Reading a nanobody interface on chorismate mutase, one mutant at a time

The target is a chorismate mutase from Alphaproteobacteria, possibly one domain of a longer protein. Enzymes of this family convert chorismate to prephenate, a step on the route to phenylalanine and tyrosine. Target sequence: MSAAELAARRTRIDRIDAVLVRLVAARQRQVALIAGLKAGPESVRDPQRVAAILARVRSAAGRCGLDEALAVAVWRELLERSAEAQQALLRRSDPIGRLDDGQAAGASPSSLSAPRSSMLDGTVVQESS

The binder is a nanobody, a single antibody domain of 119 residues. It touches its target through three variable loops, CDR1, CDR2 and CDR3, with some help from the framework between them. Starting design: QVQLQESGGGLVQAGGSLRLSCAASGSTSNILRMGWYRQAPGKLRELVAAINKGGDTYYADSVKGRFTISRDNAKNTVYLQMNSLKAEDTAVYYCNAIVGSGGLVYEYWGQGTQVTVSS

Co-folded model of the target and the binder:
């Protein structure tokens, strides 16, 4: 494989990764909306839902020729990080230095929604207009 | 933009009762959850009670059976009825709202209201 061919394949992977990041971000925005509908952190973990998601992912991987063990490992990690982020949002147990500016105080769920701050971490500026 | 205004705090003897109110104003068409957090000096903020859009409630173990959260959707207001108050309930109580807008989630906080329970 020539150096030019190798570079072209790496460029293609980089483009694919950019799309994957955007899709994960879109997924995690839905996770944040779901978390906002939950009254407390005890409602976050749902083993039956996790099993259903993993079964669906395994089936889709098989259809696409993706290694099923790889697909399950990726989604298991994503699901665990998502559950932790939802619980953190609902607990809000850390000290918050900013208390009434209409924005998420310094414990914004950056892993859930990733809204851009114009001034401070976790500040959302573009969605309330 | 959502503004949250707490009221109802104050000084009360142990065993007494208070009712906190939190009125939401502004872009309130899609409030997903409202709740009460509290922070005592030198302690971390803790979730006390919350109510979601569907009416499901959550209570911290330390307040179950003593506190009740309720919501008046017509006024976009939540209430925290606090009965059988104890010295350890002394804290600044903050209202919190989680709002969905444009496919994103926003979080708003009130300024807080002081609750002081004297023994």
């Amino acid at each position: 494989m020539s150096a030019a061919e190798l570079a072209a394949r790496r460029t293609r992977i980089d483009r694919i990764d950019a799309v994957l990041v955007r899709l994960v971000a879109a997924r995690q925005r839905q996770v944040a909306l779901i978390a906002g509908l939950k009254a407390g952190p005890e409602s976050v973990r749902d083993p039956q839902r996790v099993a259903a998601i993993l079964a669906r992912v395994r089936s889709a991987a098989g259809r696409c020729g993706l290694d099923e063990a790889l697909a399950v490992a990726v989604w298991r990690e994503l699901l665990e990080r998502s559950a932790e982020a939802q619980q953190a949002l609902l607990r809000r147990s850390d000290p918050i230095g900013r208390l009434d500016d209409g924005q998420a105080a310094g414990a914004s769920p950056s892993s859930l929604s990733a809204p851009r701050s114009s001034m401070l971490d976790g500040t959302v500026v573009q969605e309330s207009s | 933009q959502v503004q949250l205004q707490e009221s109802g705090g104050g000084l009360v003897q142990a065993g007494g009762s208070l009712r906190l109110s939190c009125a939401a104003s502004g872009s309130t068409s899609n409030i997903l959850r409202m709740g009460w957090y509290r922070q005592a000096p030198g302690k971390l903020r803790e979730l006390v009670a919350a109510i979601n859009k569907g009416g499901d409630t959550y209570y911290a173990d330390s307040v179950k059976g003593r506190f009740t959260i309720s919501r008046d959707n017509a006024k976009n207001t939540v209430y925290l009825q606090m009965n059988s108050l104890k010295a350890e309930d002394t804290a600044v109580y903050y209202c919190n709202a989680i709002v969905g807008s444009g496919g994103l989630v926003y979080e708003y906080w009130g300024q807080g209201t002081q609750v002081t329970v004297s023994s």

Residue numbers simply count along each chain as shown, not by an antibody numbering scheme. Every structure here is a computed model, and every verdict on binding comes from computed interface scores, not from experiment.

In the starting model the nanobody sits on helical stretches of the target, around R29 to L37 and L89 to R92, and on nearby loops. From CDR1, L32 rests on the target's G36 and L37, while the side chain of R33 hydrogen-bonds to the backbone of K38 and A39 and packs against L90. From CDR2, N52 hydrogen-bonds to the backbone of L37, and Y58 covers A39, G40, P41 and E42. From CDR3, I98 meets G36 and L89, L104 meets R29, V105 meets A32 and L33, and E107 forms a salt bridge with R92. Framework residues Y37, L44, R45 and W109 add contacts around L90, R92, P95 and I96. Each mutant below is built on the current lead, which at first is this starting design.

What happens if L104, in CDR3, becomes arginine (L104R)?

Result: The swap is predicted to be harmless, with affinity about level, and the starting design remains the current lead. L104 packs on the target's R29. In the mutant the whole pose shifts, and R104 makes only light contact with L33, M119 and L120. One inference is that the leucine contributes little here, so trading its contact for others costs little.

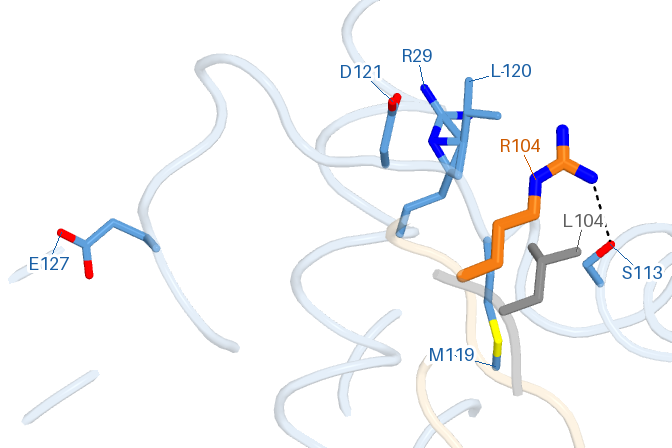
Close-up of L104R, with the old side chain in gray, the new one in orange and target residues, including R29, M119 and L120, in blue. The close-ups each come from a single predicted structure, whose polar contacts are dashed; the description keeps to bonds found in a majority of the models.

What do two swaps do together: R33V in CDR1 and D56Y in CDR2?

Result: Predicted affinity is far lower, so the current lead stays. The model finds no reliable placement for this mutant, and its new contacts can't be read. Before the change, R33 holds the backbone of the target's K38 and A39 and packs on L90, while D56 only grazes A39. Valine's side chain cannot hydrogen-bond, which probably hurts, but the pair doesn't show how much blame belongs to D56Y.

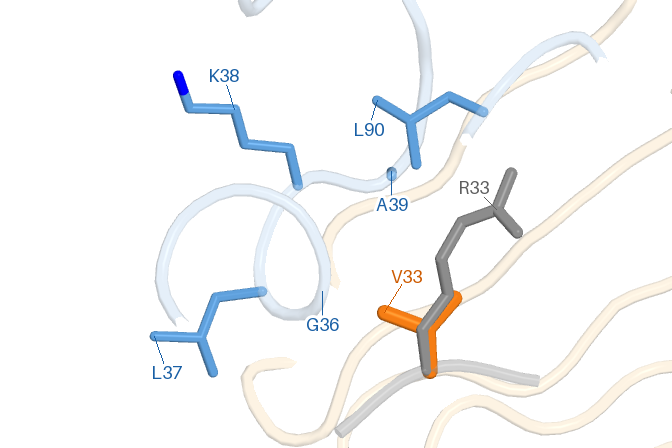
Close-up of R33V laid onto the earlier design's pose, with target residues K38, A39 and L90 among those drawn.

Can A50, in CDR2, be replaced by proline (A50P)?

Result: This swap is predicted to destabilize the complex severely, and the current lead is unchanged. A50 has only a faint contact with the target's A39, so lost contact alone doesn't explain the size of the drop, and the mutant's pose is too uncertain to help. Proline's ring restricts the backbone, so a disturbed loop is a plausible cause.

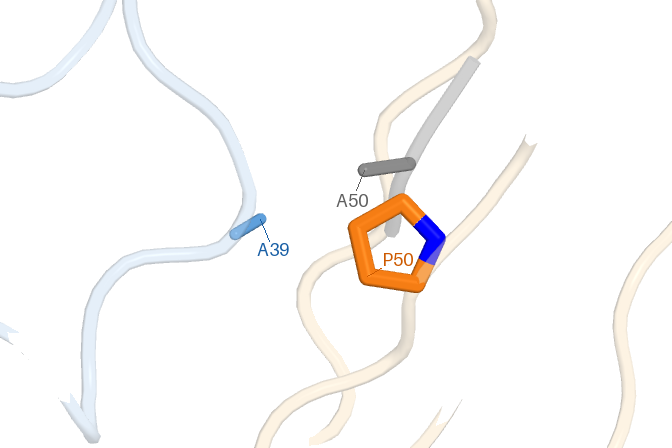
Close-up of A50P, with target residue A39 drawn.

What if N52, in CDR2, is cut back to alanine (N52A)?

Result: The mutant is predicted to bind more tightly, and it becomes the current lead, so position 52 is now alanine. N52 had hydrogen-bonded to the backbone of the target's L37 and packed on that residue. A52 gives up the hydrogen bond but packs on both L37 and A39. The pose shifts, and two neighbors gain contacts: A50 on A39 and K53 on L37. A small nonpolar side chain probably suits this nonpolar spot better than a polar one.

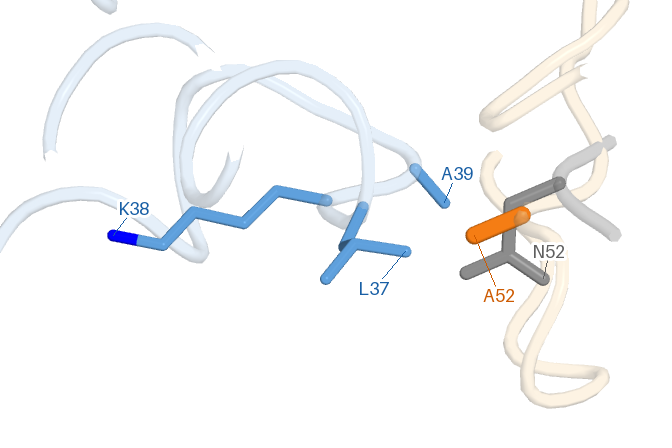
Close-up of N52A, with target residues L37, K38 and A39 drawn.

Does it matter if L32, in CDR1, is trimmed to valine (L32V)?

Result: It is predicted to be very harmful, and the current lead stays. In the lead, L32 packs on the target's L33, G36 and L37. The mutant has no dependable modeled position, so what replaces those contacts is unknown. Valine is nonpolar too, but smaller, which suggests that this pocket of contacts needs leucine's fuller size.

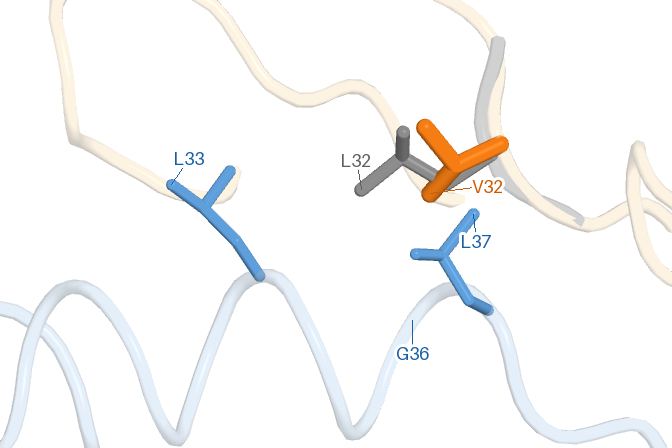
Close-up of L32V laid onto the earlier design's pose, with target residues L33, G36 and L37 drawn.

How does the interface take a negative charge at Y58, in CDR2 (Y58E)?

Result: Predicted affinity falls far below that of the current lead, which is kept. Y58 lies across the target's A39, G40, P41 and E42, one of the broadest contacts in the design. With glutamate there, the model can't settle on a binding pose. The likely problem is the loss of the aromatic ring, and a negative charge near the target's E42 would not help.

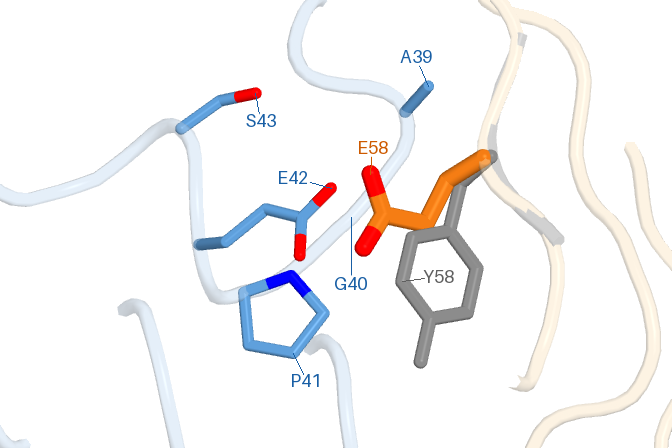
Close-up of Y58E laid onto the earlier design's pose, with target residues including A39, G40, P41 and E42 drawn.

What if the same tyrosine becomes phenylalanine while a CDR3 glycine becomes serine (Y58F with G100S)?

Result: The pair is predicted to be harmless, neither gaining nor losing noticeably, and the current lead is retained. F58 covers the same four target residues as Y58: A39, G40, P41 and E42. S100 brushes L33 just as G100 did. The pose shifts a little and A50 loses its packing on A39. The tyrosine's hydroxyl is probably dispensable, though two small opposing effects could also cancel.

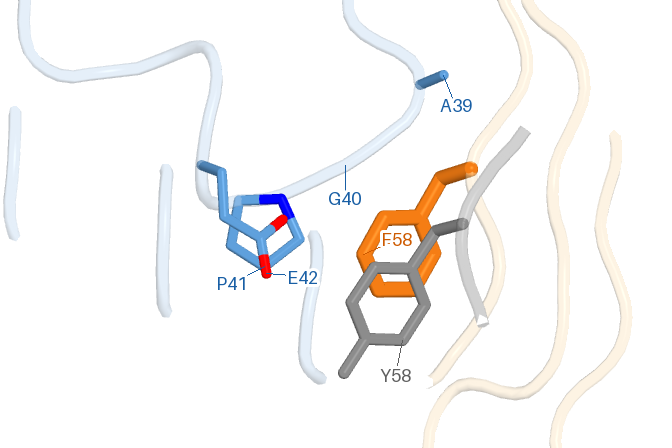
Close-up of Y58F, with target residues A39, G40, P41 and E42 drawn.

Could A52, the alanine now in CDR2, be exchanged for arginine (A52R)?

Result: This mutant is predicted to bind much more weakly, and the current lead keeps its alanine. A52 packs on the target's L37 and A39. Once arginine is there, no trustworthy pose emerges. A long, charged side chain is probably a poor match for a place where a small nonpolar one fits.

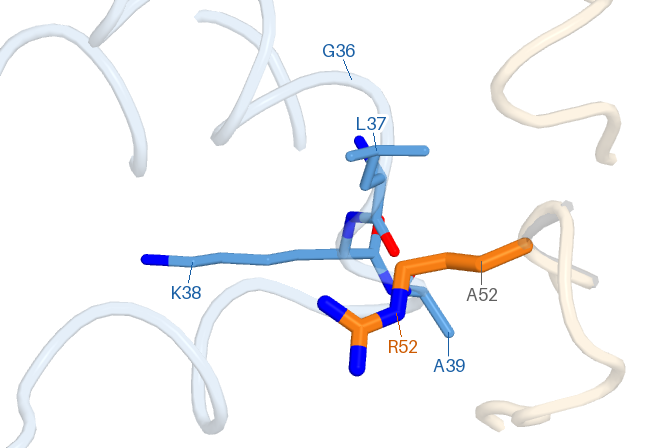
Close-up of A52R laid onto the earlier design's pose, with target residues G36, L37, K38 and A39 drawn.

What do two CDR3 swaps, L104R and Y106F, do together on the current lead?

Result: Predicted affinity is essentially unchanged, so the lead stays as it was. This time R104 packs on the target's R29, as L104 does. Y106 has no steady contact in the lead, whereas F106 reaches V125 in a shifted pose. The new contact brings no visible benefit, and the contacts don't say why. Position 104 again appears tolerant, though the pair can't separate the two effects.

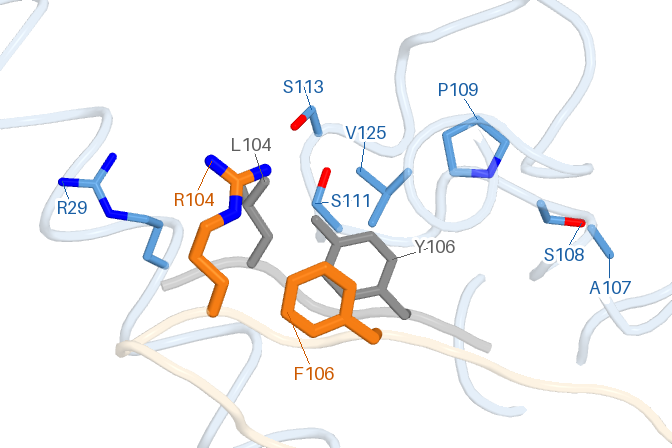
Close-up of L104R with Y106F, with target residues including R29 and V125 drawn.

What if I98, in CDR3, becomes the polar asparagine (I98N)?

Result: The swap is predicted to be harmful, plainly though not drastically, and the current lead holds. I98 packs on the target's G36 and L89, but N98 only skims G36. The pose shifts and the loss spreads: L32 no longer packs on L33, and both A52 and K53 come away from L37. R33 gains packing on A39, which doesn't make up the difference. A polar side chain is probably a poor substitute for a nonpolar one beside L89.

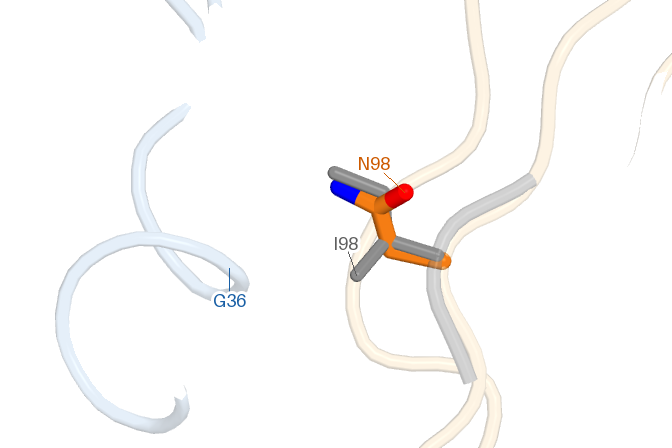
Close-up of I98N, with the old binder laid onto the new pose and target residue G36 drawn.

And Y106F, in CDR3, by itself?

Result: It is predicted to be harmless, with no real change in affinity, and the current lead is kept. Y106 makes no steady contact with the target, and F106 only grazes S108. Removing one hydroxyl from a side chain that holds nothing would be expected to matter little.

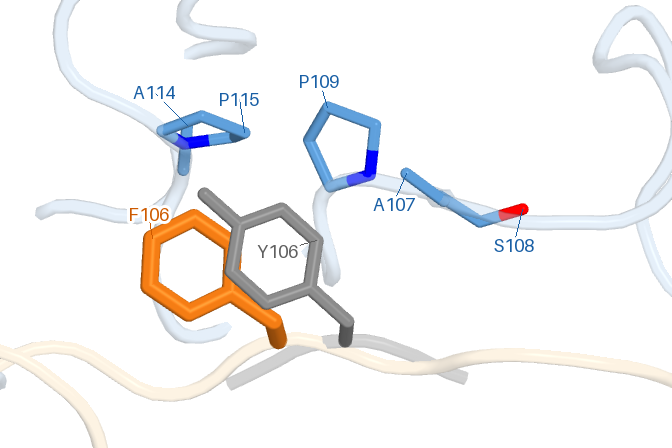
Close-up of Y106F, with target residues including S108, A114 and P115 drawn.

How do A50F in CDR2 and L104I in CDR3 fare as a pair?

Result: The double mutant is predicted to destabilize the complex badly, and the current lead remains. A50 packs on the target's A39 and L104 on R29, but the mutant's pose is too unsure to show what becomes of either contact. Position 104 has accepted arginine, so the much bulkier side chain at position 50 is the likelier culprit. That is only an inference, since neither swap is isolated.

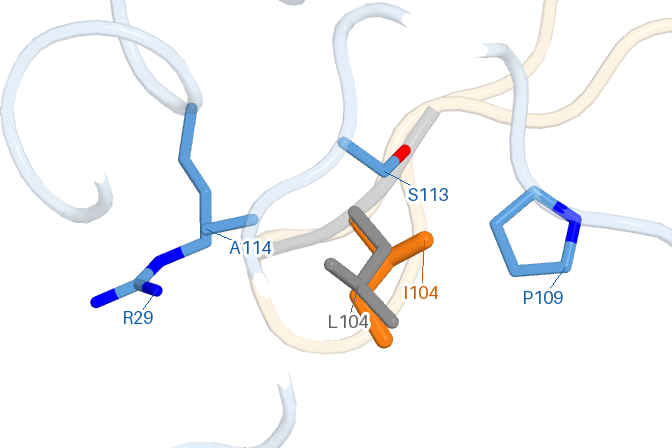
Close-up of L104I laid onto the earlier design's pose, with target residues including R29 and A114 drawn.

What if R33, in CDR1, becomes asparagine, together with Y106F in CDR3 (R33N with Y106F)?

Result: Predicted affinity is far lower, and the current lead is not replaced. R33 hydrogen-bonds to the backbone of the target's K38 and A39 and packs on L90. The model offers no firm pose for the mutant. Y106F was harmless alone on this same lead, so R33N probably does the damage. Asparagine is polar, but it is shorter than arginine and uncharged.

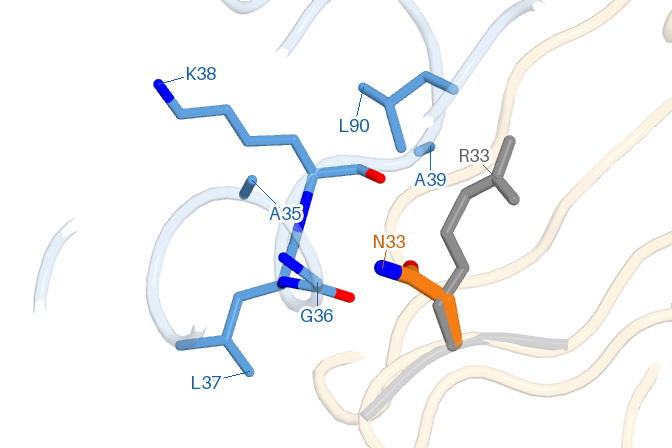
Close-up of R33N laid onto the earlier design's pose, with target residues including K38, A39 and L90 drawn.

Would a large aromatic side chain serve at the same place (R33Y)?

Result: No, the swap is predicted to be strongly harmful, and the current lead stays. The contacts at stake are again those with the target's K38, A39 and L90, and again the mutant's placement can't be trusted. Tyrosine has bulk and can hydrogen-bond, so neither property seems sufficient. What it lacks is arginine's long, positively charged side chain.

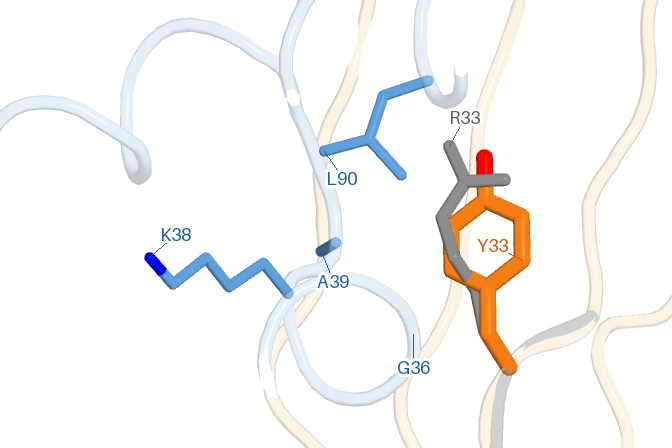
Close-up of R33Y laid onto the earlier design's pose, with target residues G36, K38, A39 and L90 drawn.

What does tryptophan do at position 104, in CDR3 (L104W)?

Result: Predicted affinity is higher, and this mutant becomes the current lead, carrying W104 along with A52. L104 packed on the target's R29 alone. W104 keeps that contact and adds A114 and P115. The large aromatic side chain probably helps by covering more of the target's surface.

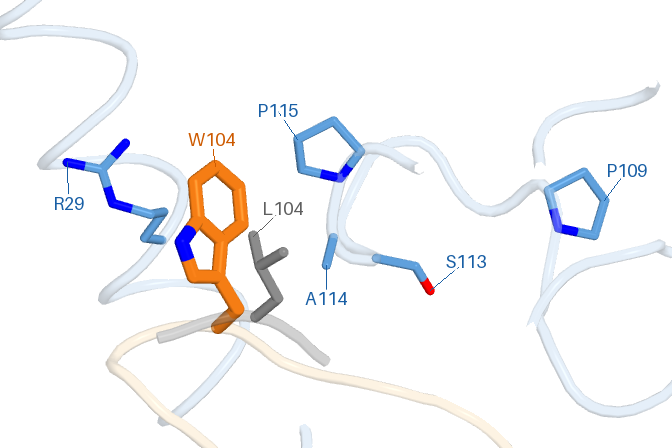
Close-up of L104W, with target residues including R29, A114 and P115 drawn.

What happens when K53R in CDR2 and E107L in CDR3 are made together?

Result: The pair is predicted to bind more tightly, and it becomes the current lead, adding R53 and L107. R53 has no steady contact, where K53 packed on the target's L37. E107 gives up its salt bridge with R92, and L107 packs on L89 and P95 instead. In the shifted pose, R33 gains a hydrogen bond to the backbone of L90, L47 packs on R91 and A52 packs on K38, while R45 and W109 leave R92. Leucine's nonpolar match with L89 and P95 is a plausible source of the gain, but the two swaps were not tested apart.

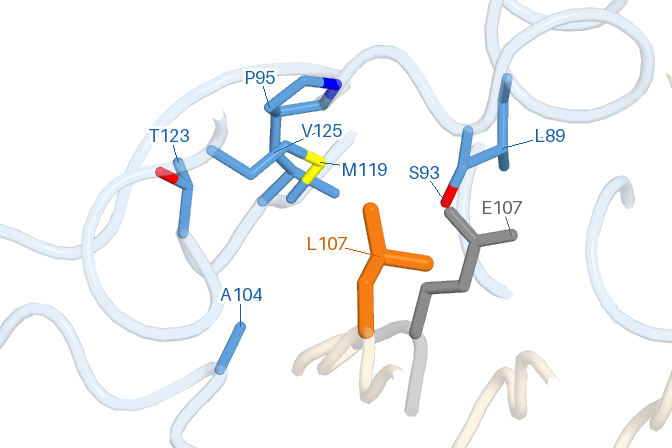
Close-up of E107L, with target residues including L89, S93 and P95 drawn.

On this newer lead, how does R33N do alone?

Result: It is predicted to be very harmful, and the current lead stands. Here the new contacts can be read. R33 hydrogen-bonds to the backbone of the target's K38, A39 and L90 and packs on L90, whereas N33 keeps only the bond to K38. Elsewhere, N96 loses its hydrogen bond to S93, and W109 moves from S93 to R92. The shorter asparagine probably can't replace all that arginine holds.

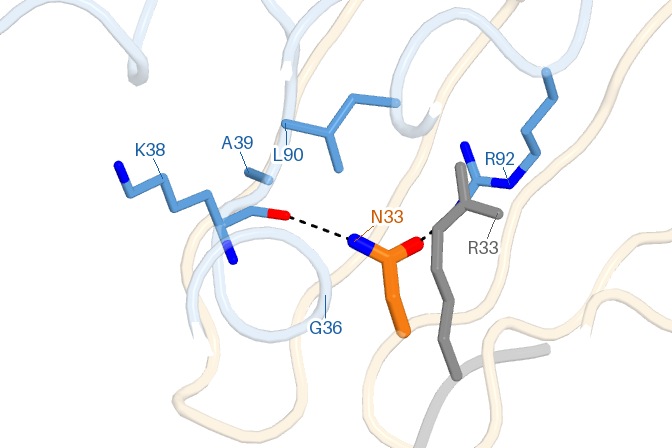
Close-up of R33N, with target residues including K38, A39 and L90 drawn.

What do L32H in CDR1 and T57W in CDR2 do together?

Result: Predicted affinity is lower, a clear drop but not a collapse, and the current lead is kept. L32 packs on the target's L33, G36 and L37, while H32 retains only L37. W57 grazes A39 no more firmly than T57 did. R33 loses its hydrogen bond to the backbone of L90 but gains packing on A39, and A52 leaves K38. Histidine is more polar than leucine, which probably suits this nonpolar contact less well, though T57W may contribute.

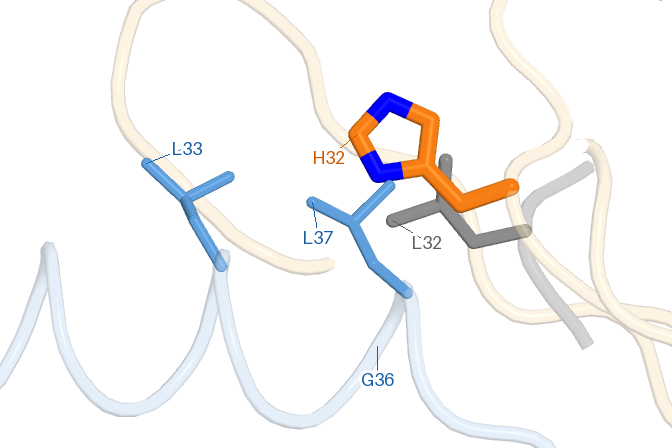
Close-up of L32H, with target residues L33, G36 and L37 drawn.

The best design overall is therefore the current lead, which differs from the start by N52A, K53R, L104W and E107L. Its predicted affinity is far higher than the starting design's, and its modeled interface is a confident one. Final design: QVQLQESGGGLVQAGGSLRLSCAASGSTSNILRMGWYRQAPGKLRELVAAIARGGDTYYADSVKGRFTISRDNAKNTVYLQMNSLKAEDTAVYYCNAIVGSGGWVYLYWGQGTQVTVSS

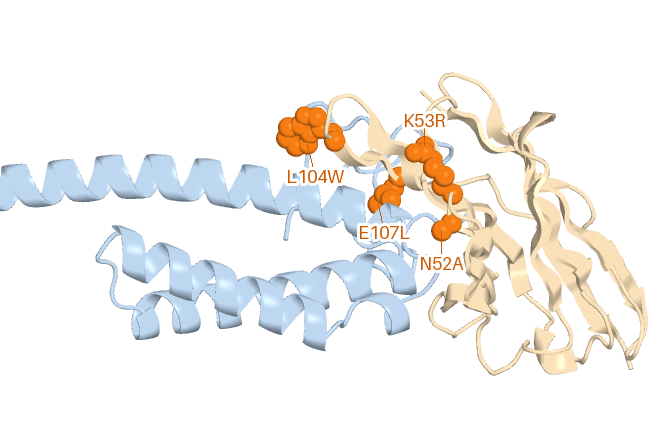
The whole final complex, with the target in pale blue, the binder in pale orange and the side chains that differ from the start shown as orange spheres.

What does this target want from a binder? The predictions favor a nonpolar core with one long, positively charged side chain beside it. At position 33 that means arginine, reaching the backbone of the target's K38, A39 and L90. Every mutant that replaced it, with valine, asparagine or tyrosine, fared far worse, although the valine came with another swap.

Around that arginine, the predictions favor leucine at 32 against the target's L33, G36 and L37, and a nonpolar side chain such as isoleucine at 98 against G36 and L89. Position 58 wants an aromatic ring over A39 to E42. Tyrosine serves, and phenylalanine appears equivalent, though it was tried only alongside G100S.

Beside A39, small is better. Alanine at 52 improves on asparagine, and arginine there is strongly disfavored. Alanine at 50 is also best left alone: proline was very harmful, and phenylalanine failed in a pair that leaves some doubt.

In CDR3, position 104 tolerates arginine but gains from tryptophan, which in the final model packs on R29 and L99. Leucine at 107, against L89 and P95, looks better than a salt bridge to R92, but it arrived with K53R, so the credit stays shared. Position 106 accepts tyrosine or phenylalanine.

The things to avoid are shortening or replacing R33, putting polar side chains where L32 and I98 sit, placing a negative charge at 58, and crowding the small residues near A39. V105, Y37, L47 and W109 also touch the target in the final model, but they were never varied, so their importance remains open.